The hard part of this site is that it is neither greasy nor polar, but both at close quarters. The target is a DUF3168 domain-containing protein from Kribbella, and the face in question puts a few aliphatic and aromatic side chains on its strands, then rings them with acids and arginines from a helix and the chain's end. A binder has to cover the greasy part without stranding the charges around it. No binding was measured here: the structures, and every effect described below, come from a structure prediction model.

The target chain, numbered from its first residue: MALSATRTAIAAALSAVDGVTGYVARPTVWGSGDAVVFLDRLEKVEGVITQATWRIVLLLSGDEGVAIDQLDTLFDPIIEATRSEIFIDSASPELIPSEGGPMTAIVFLARSE

The binder is a 76-residue helical minibinder, and this is the starting sequence: STYNLSPAEVESLRALRKKHQLEAYALQDRVTDPAVKREILALIYEANDELIKMGSEEEIRAYFPEVVAKILAVMQ

Predicted starting complex, target first:
Amino acid sequence: MALSATRTAIAAALSAVDGVTGYVARPTVWGSGDAVVFLDRLEKVEGVITQATWRIVLLLSGDEGVAIDQLDTLFDPIIEATRSEIFIDSASPELIPSEGGPMTAIVFLARSE
Amino acid sequence: STYNLSPAEVESLRALRKKHQLEAYALQDRVTDPAVKREILALIYEANDELIKMGSEEEIRAYFPEVVAKILAVMQ
Repeated sequence: MALSATRTAIAAALSAVDGVTGYVARPTVWGSGDAVVFLDRLEKVEGVITQATWRIVLLLSGDEGVAIDQLDTLFDPIIEATRSEIFIDSASPELIPSEGGPMTAIVFLARSE
Repeated sequence: STYNLSPAEVESLRALRKKHQLEAYALQDRVTDPAVKREILALIYEANDELIKMGSEEEIRAYFPEVVAKILAVMQ
């Protein structure tokens, strides 16, 4: 398993979605449309593999109503753009601290080999 | 794990699962109806949960045609 290469591939795949830019490290300015790929954990799966679990944090606008509409627009494109790299298990809204106050984010939890 | 696999065998199984995953997505790409695409995605996710437990190429190669048949049935 090549974790760094996989993380880079996920970030690149995310960047193919209109309005989304993927990062392997938190950018200095983390704004709306920016998605940072974090390694959440490595797990042994019964059988033959170790799986990586990824936490992908996509910042959206600070308005929760608009963020839900953006998720409606972005969820399927993000699944499709990243499907060769990861299996996305969930997407959850969260508030993320930022310099201009809390921002709404969508946190995707995903698996790869 | 009950399997005693070398690193080369683990990588060979990983490559085979990836090949099949991409084949399943190619079938999904032939569909435009979002509801049908979601059904196929659910089948692909279900298949992955089984495939990662399989410790031989023979087992994977025997299973994947069943996955394809389910996908094709949903496509009509």

In the starting model, two binder helices do most of the work. On helix 1, R17 pairs with the target's E113, D29 pairs with R83 while sitting close to the like-charged E80, and Q21 H-bonds to the backbone of R83 and lies against F87. On helix 2, Y45 covers F87 and I88, N48 touches F87, D49 pairs with R111, and I52 rests on V45 and I49. The binder's N-terminal loop adds Y3 and L5 near V48. This design is the first reference.

The first variant is D29V, a swap on helix 1 of an acid for a small branched aliphatic. It is much less likely to bind, by the model, and the reference stays. In the reference D29 forms a salt bridge with the target's R83, at the price of sitting near E80. Valine can't pair with an arginine, which probably matters more than relief from E80, but the variant has no reliable predicted pose, so its new contacts can't be read.

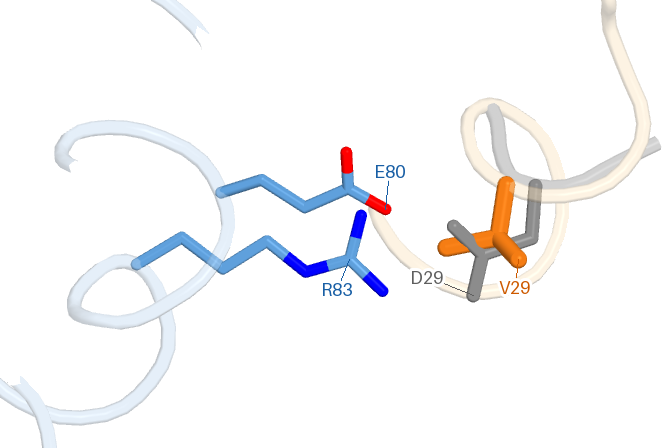
D29V laid onto the earlier design's pose, with the old side chain in gray, the new one in orange and target residues E80 and R83 in blue. In every panel, a dashed line is a polar contact in that particular model; the text follows the consensus of the predictions, so the two can differ.

Next come two swaps on helix 1 together, R14S+Q28K. This pair is predicted to bind far more weakly, and neither swap is kept. Before, R14 lies against the target's E113 and H-bonds to its backbone, while Q28 H-bonds to R83. Serine is too short to replace arginine's reach, and a lysine near R83 sets like charges together; either could hurt. The two were not separated, and again the model offers no pose worth interpreting.

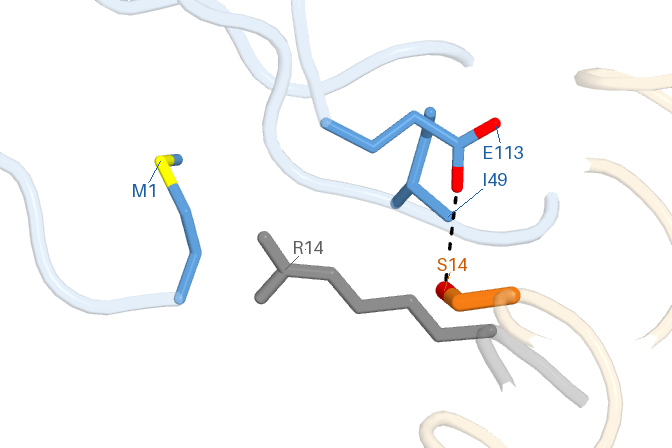
R14S, with target residues M1, I49 and E113.

Q21K changes the middle of helix 1, where a neutral amide becomes a longer, positively charged chain. This variant is more likely to bind, by the model, and K21 becomes part of the reference. Q21 H-bonds to the backbone of the target's R83 and touches F87. K21 keeps both and adds the backbone of S84 and contact with S84 itself. Nearby, the binder's K18 now pairs with E85 and L22 settles against S84, though Q28 loses its H-bond to R83. The likely reason is reach: lysine extends to more of this edge while its aliphatic stretch still covers F87.

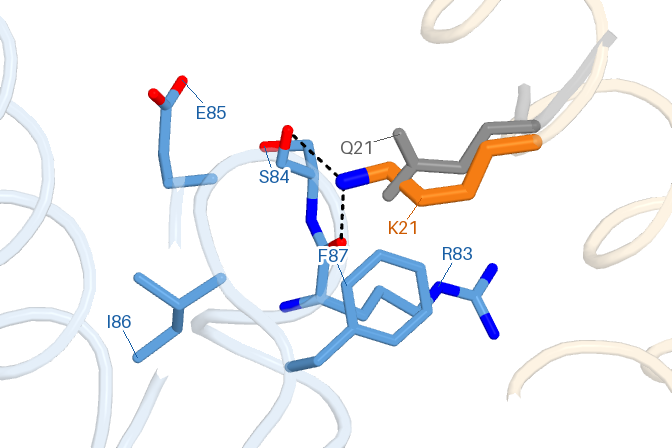
Q21K, with target residues R83, S84, E85, I86 and F87.

On helix 2, N48H+L51M pairs a swap at the interface with one at a position that has no steady contact with the target. The double variant is predicted to bind more tightly, and both swaps are carried forward. N48 touches only F87, whereas H48 reaches both F87 and E113. Histidine's flat ring suits an aromatic neighbor, and it is larger than asparagine. M51 gains no steady contact, so the interface gives no reason to credit it, but this variant alone can't divide the gain.

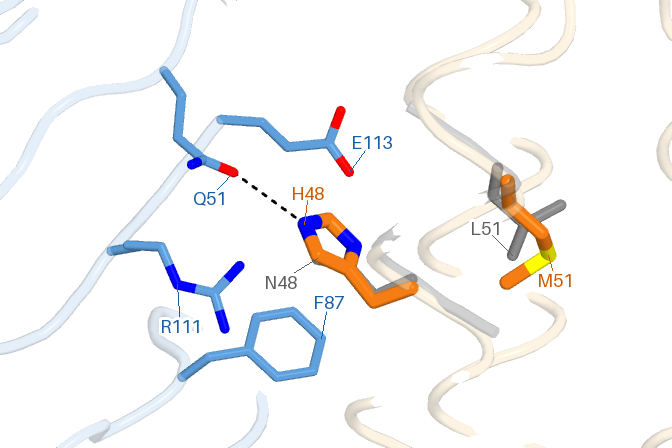
N48H and L51M, with target residues Q51, F87, R111 and E113.

T2N+K21Y joins a swap in the N-terminal loop to one on helix 1. Here the model expects weaker binding, and the reference is unchanged. Residue 2 grazes the target's G47 before and after. At position 21 the tyrosine still covers F87 and picks up an H-bond to E113, but the H-bonds to the backbone of R83 and S84 go, as does L22's contact with S84. Losing lysine's hold on that backbone is the likelier cause, although T2N came along with it.

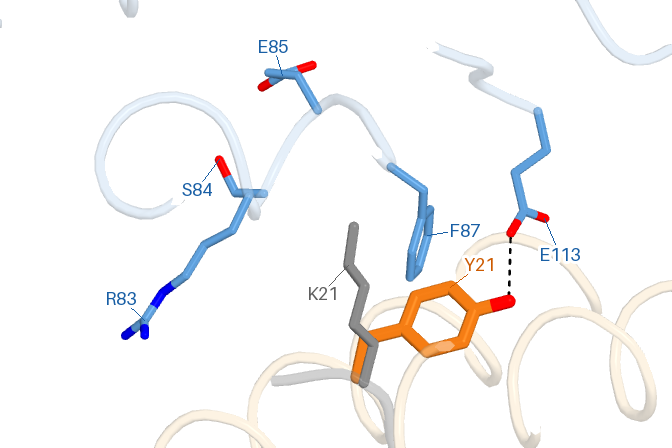
K21Y, with target residues R83, S84, E85, F87 and E113.

D49S removes an acid from helix 2 and leaves a short hydroxyl. It is less likely to bind, by the model, so D49 remains. That aspartate forms a salt bridge with the target's R111; the serine has no steady contact with the target at all. R14 regains an H-bond to the backbone of E113, while H48 loses its contact with E113. An unpaired R111 is the simplest explanation.

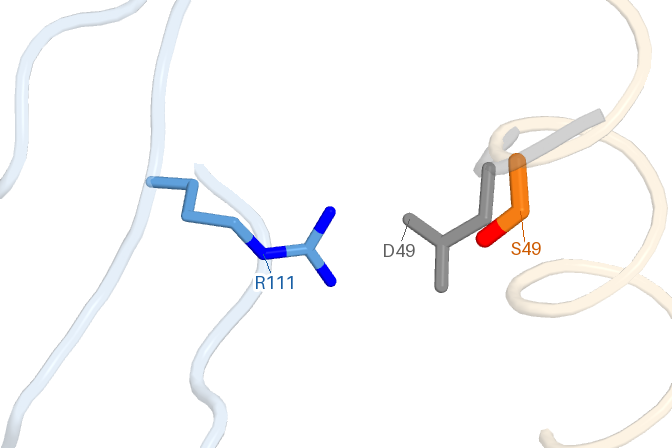
D49S, with target residue R111.

R14Y+K21F puts two aromatics on helix 1 in place of two basic residues. Predicted binding falls a long way, and neither is kept. The whole pose moves: Y14 now rests on the target's P93 and E94, F21 only grazes E94 and L95, and K21's H-bonds to the R83 and S84 backbone are gone. Two positive charges are lost beside an acidic edge, which may be why the binder no longer settles in the same place. Which swap does more harm is not resolved.

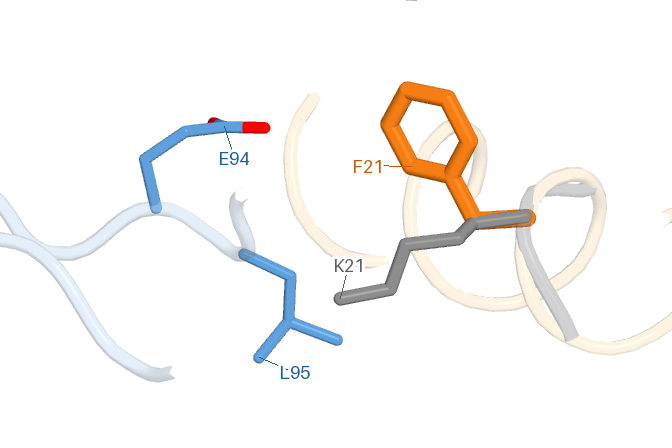
K21F, with the old binder laid onto the new pose and target residues E94 and L95.

Y45H trades a large aromatic on helix 2 for a smaller, more polar one. The model rates this variant much less likely to bind, and Y45 stays. The tyrosine covers the target's F87 and I88 and H-bonds to the backbone of I88; the histidine keeps only the contact with F87. Probably the smaller ring simply leaves too much of this greasy spot uncovered.

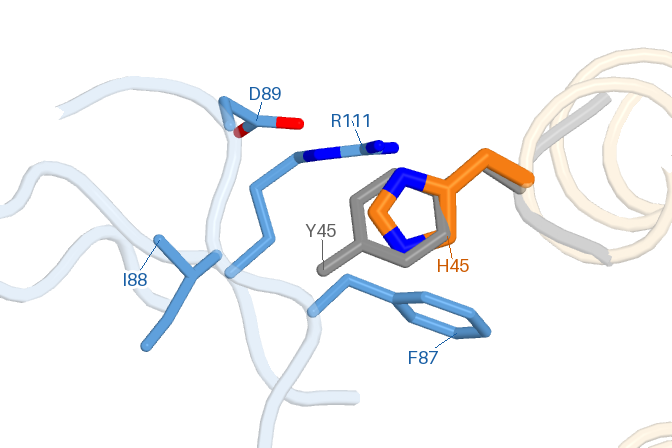
Y45H, with target residues F87, I88, D89 and R111.

H48N returns position 48 to asparagine while M51 stays in place. That single swap is predicted to weaken binding greatly, so H48 is retained. N48 still touches the target's F87 but no longer meets E113, and R14's recovered H-bond to the E113 backbone does not make up for it. With M51 present in both designs, this isolates the histidine as valuable here, presumably because its larger ring spans both neighbors.

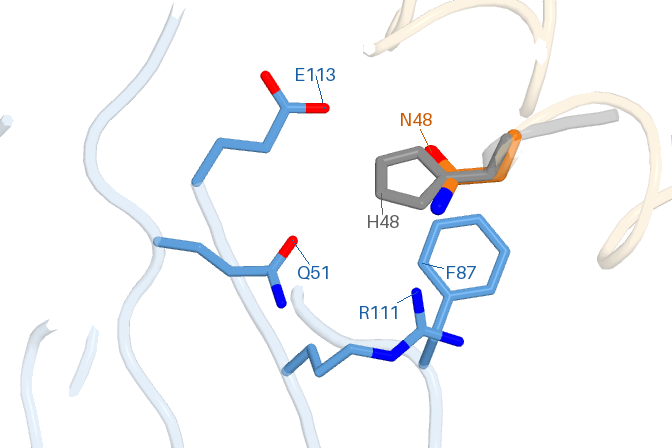
H48N, with target residues Q51, F87, R111 and E113.

V10I adds one carbon to an aliphatic side chain near the start of helix 1. Predicted binding hardly moves, and V10 stays in the reference. Either residue only brushes the target's V48, and the one new contact is R17 lying against E113. So small a change at the rim has little to act on.

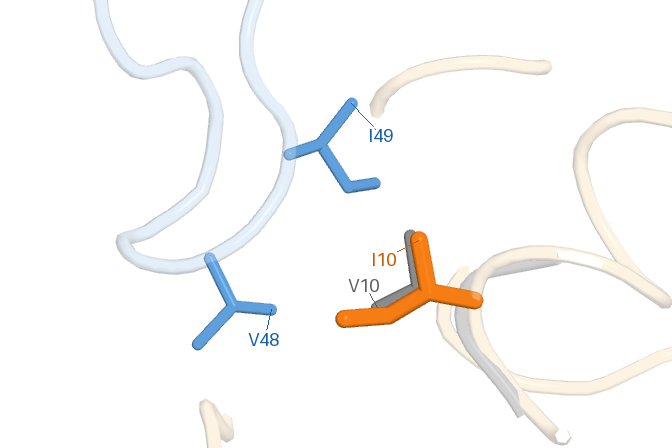
V10I, with target residues V48 and I49.

Y3D+K21R combines a loop swap, aromatic to acid, with an exchange of one basic side chain for another on helix 1. The model sees no real difference, and neither is adopted. D3 just grazes the target's G47 and V48, where Y3 had rested on G47. R21 keeps the S84 backbone and F87, gives up the R83 backbone, and gains a salt bridge with E113. Arginine looks like a workable stand-in for lysine, but with two swaps at once, a gain and a loss could be cancelling.

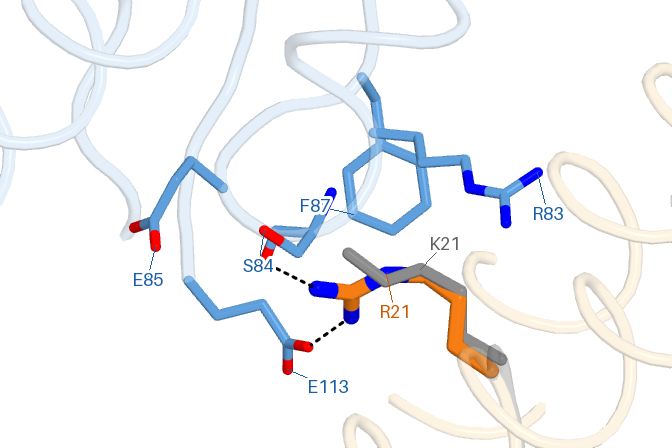
K21R, with target residues R83, S84, E85, F87 and E113.

I52F enlarges a hydrophobic side chain on helix 2. It is far less likely to bind, by the model, and I52 stays. The phenylalanine still covers the target's V45 and I49 and even adds Q51, yet H48 loses its contact with E113. More contact here does not mean a better design; the bulk of the ring perhaps disturbs its neighbors.

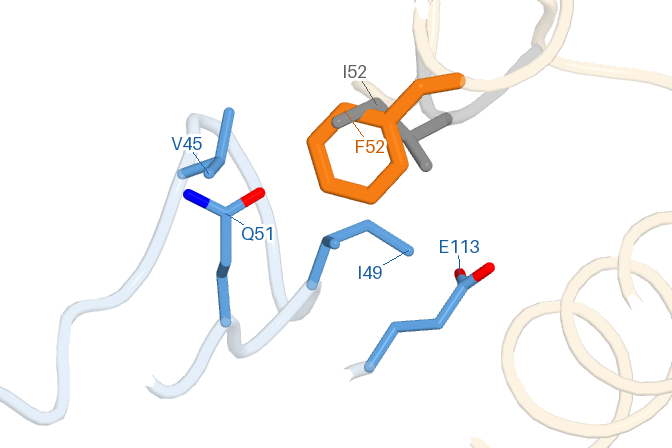
I52F, with target residues V45, I49, Q51 and E113.

K21M keeps a long, flexible chain on helix 1 but takes away its charge. By itself, this swap is predicted to bind more weakly, and K21 holds its place. M21 still lies on the target's F87, but the H-bonds to the backbone of R83 and S84 disappear, along with L22's contact with S84. New H-bonds from K18 to the S84 backbone and from H48 to E113 don't compensate. Length and grease alone seem insufficient; the polar, charged end appears to matter.

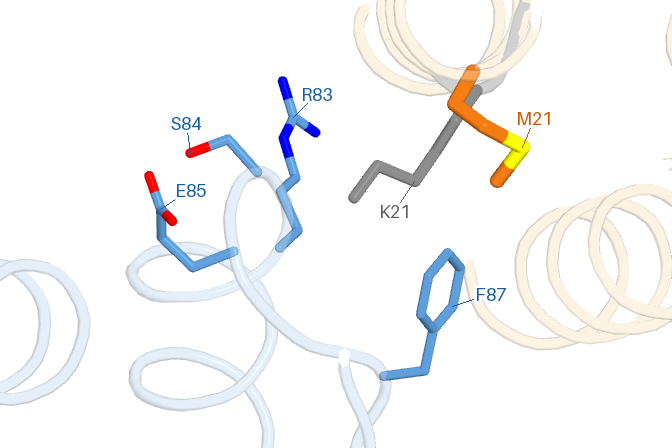
K21M, with target residues R83, S84, E85 and F87.

L22H replaces an aliphatic residue on helix 1 with a polar ring. The outcome is about even, and L22 is kept. The leucine rests on the target's S84, which the histidine only skims. Since S84 is small and polar, there is probably little greasy surface here for a leucine to exploit.

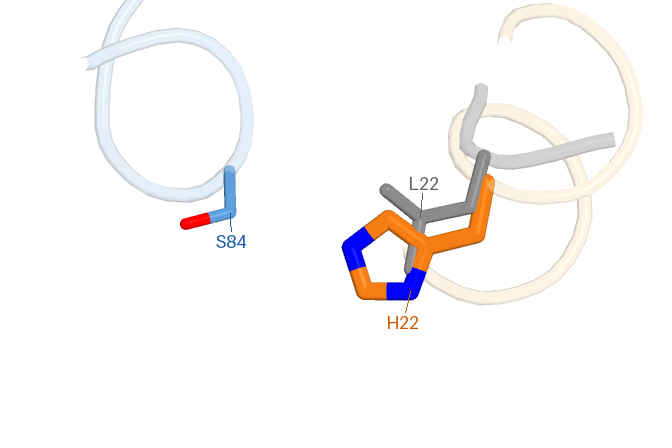
L22H, with target residue S84.

I52Q goes back to position 52 on helix 2, this time with a polar side chain of moderate size. The variant is predicted to bind more tightly, and Q52 enters the reference. I52 covers the target's V45 and I49; Q52 gives up V45, keeps I49, and H-bonds to Q51 and E113. K53 beside it also comes to rest on E46. Glutamine likely works because it satisfies polar neighbors that isoleucine can't, while still covering some of the greasy surface.

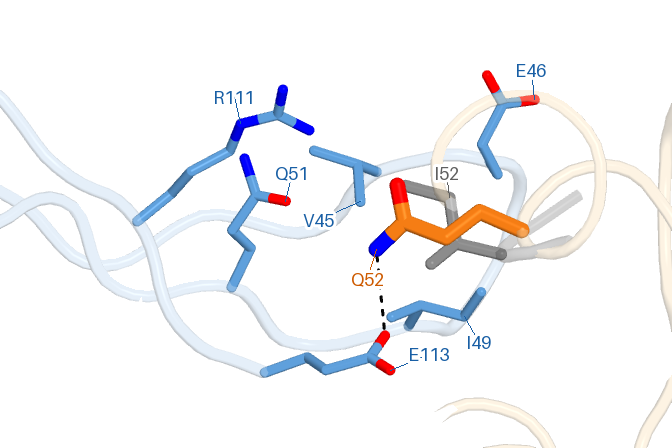
I52Q, with target residues V45, E46, I49, Q51, R111 and E113.

K53H, next door on helix 2, swaps a long basic chain for a shorter ring. It is less likely to bind, by the model, and K53 remains. H53 still touches the target's E46 and even H-bonds to its backbone, but Q52 loses its contact with I49. Histidine is mostly uncharged at neutral pH, so a weaker attraction to the glutamate may contribute too.

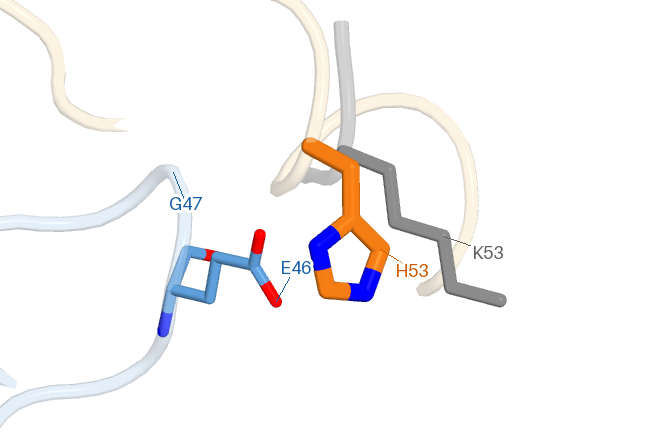
K53H, with target residues E46 and G47.

That leaves the reference from I52Q as the best design overall. It carries Q21K, N48H, L51M and I52Q, and the model considers it far more likely to bind than the starting design, with a confident predicted interface. Its sequence: STYNLSPAEVESLRALRKKHKLEAYALQDRVTDPAVKREILALIYEAHDEMQKMGSEEEIRAYFPEVVAKILAVMQ

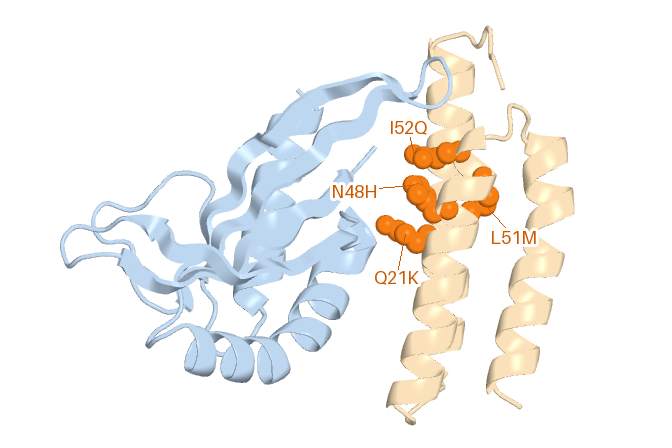
The whole final complex, with the target in pale blue, the binder in pale orange and the side chains that differ from the start as orange spheres.

What does this target want from a binder? The predictions favor a greasy core with well-matched charges around it. Position 45 needs a large aromatic to cover F87 and I88; tyrosine does this, and histidine falls short. Position 48 favors histidine over asparagine, touching both F87 and E113. Position 52 sits where grease meets polarity, and glutamine beats isoleucine there, while phenylalanine is too much.

Around that core, position 21 favors a long basic chain that reaches the backbone by R83 and S84: lysine improves on glutamine, methionine is worse, and arginine seems tolerable, though it was tried only alongside Y3D. Acids at 29 and 49 answer R83 and R111, and losing either costs predicted binding. Lysine at 53 suits E46 better than histidine does. R14 near E113 is probably worth keeping, but both of its replacements came with a second swap. Positions 10 and 22 tolerate the changes tried.

The things to avoid are leaving the target's arginines without a partner, trading the basic residue at 21 for a purely greasy one, and judging a swap by how much it touches. I52F touches more of the target and is still predicted to be much worse.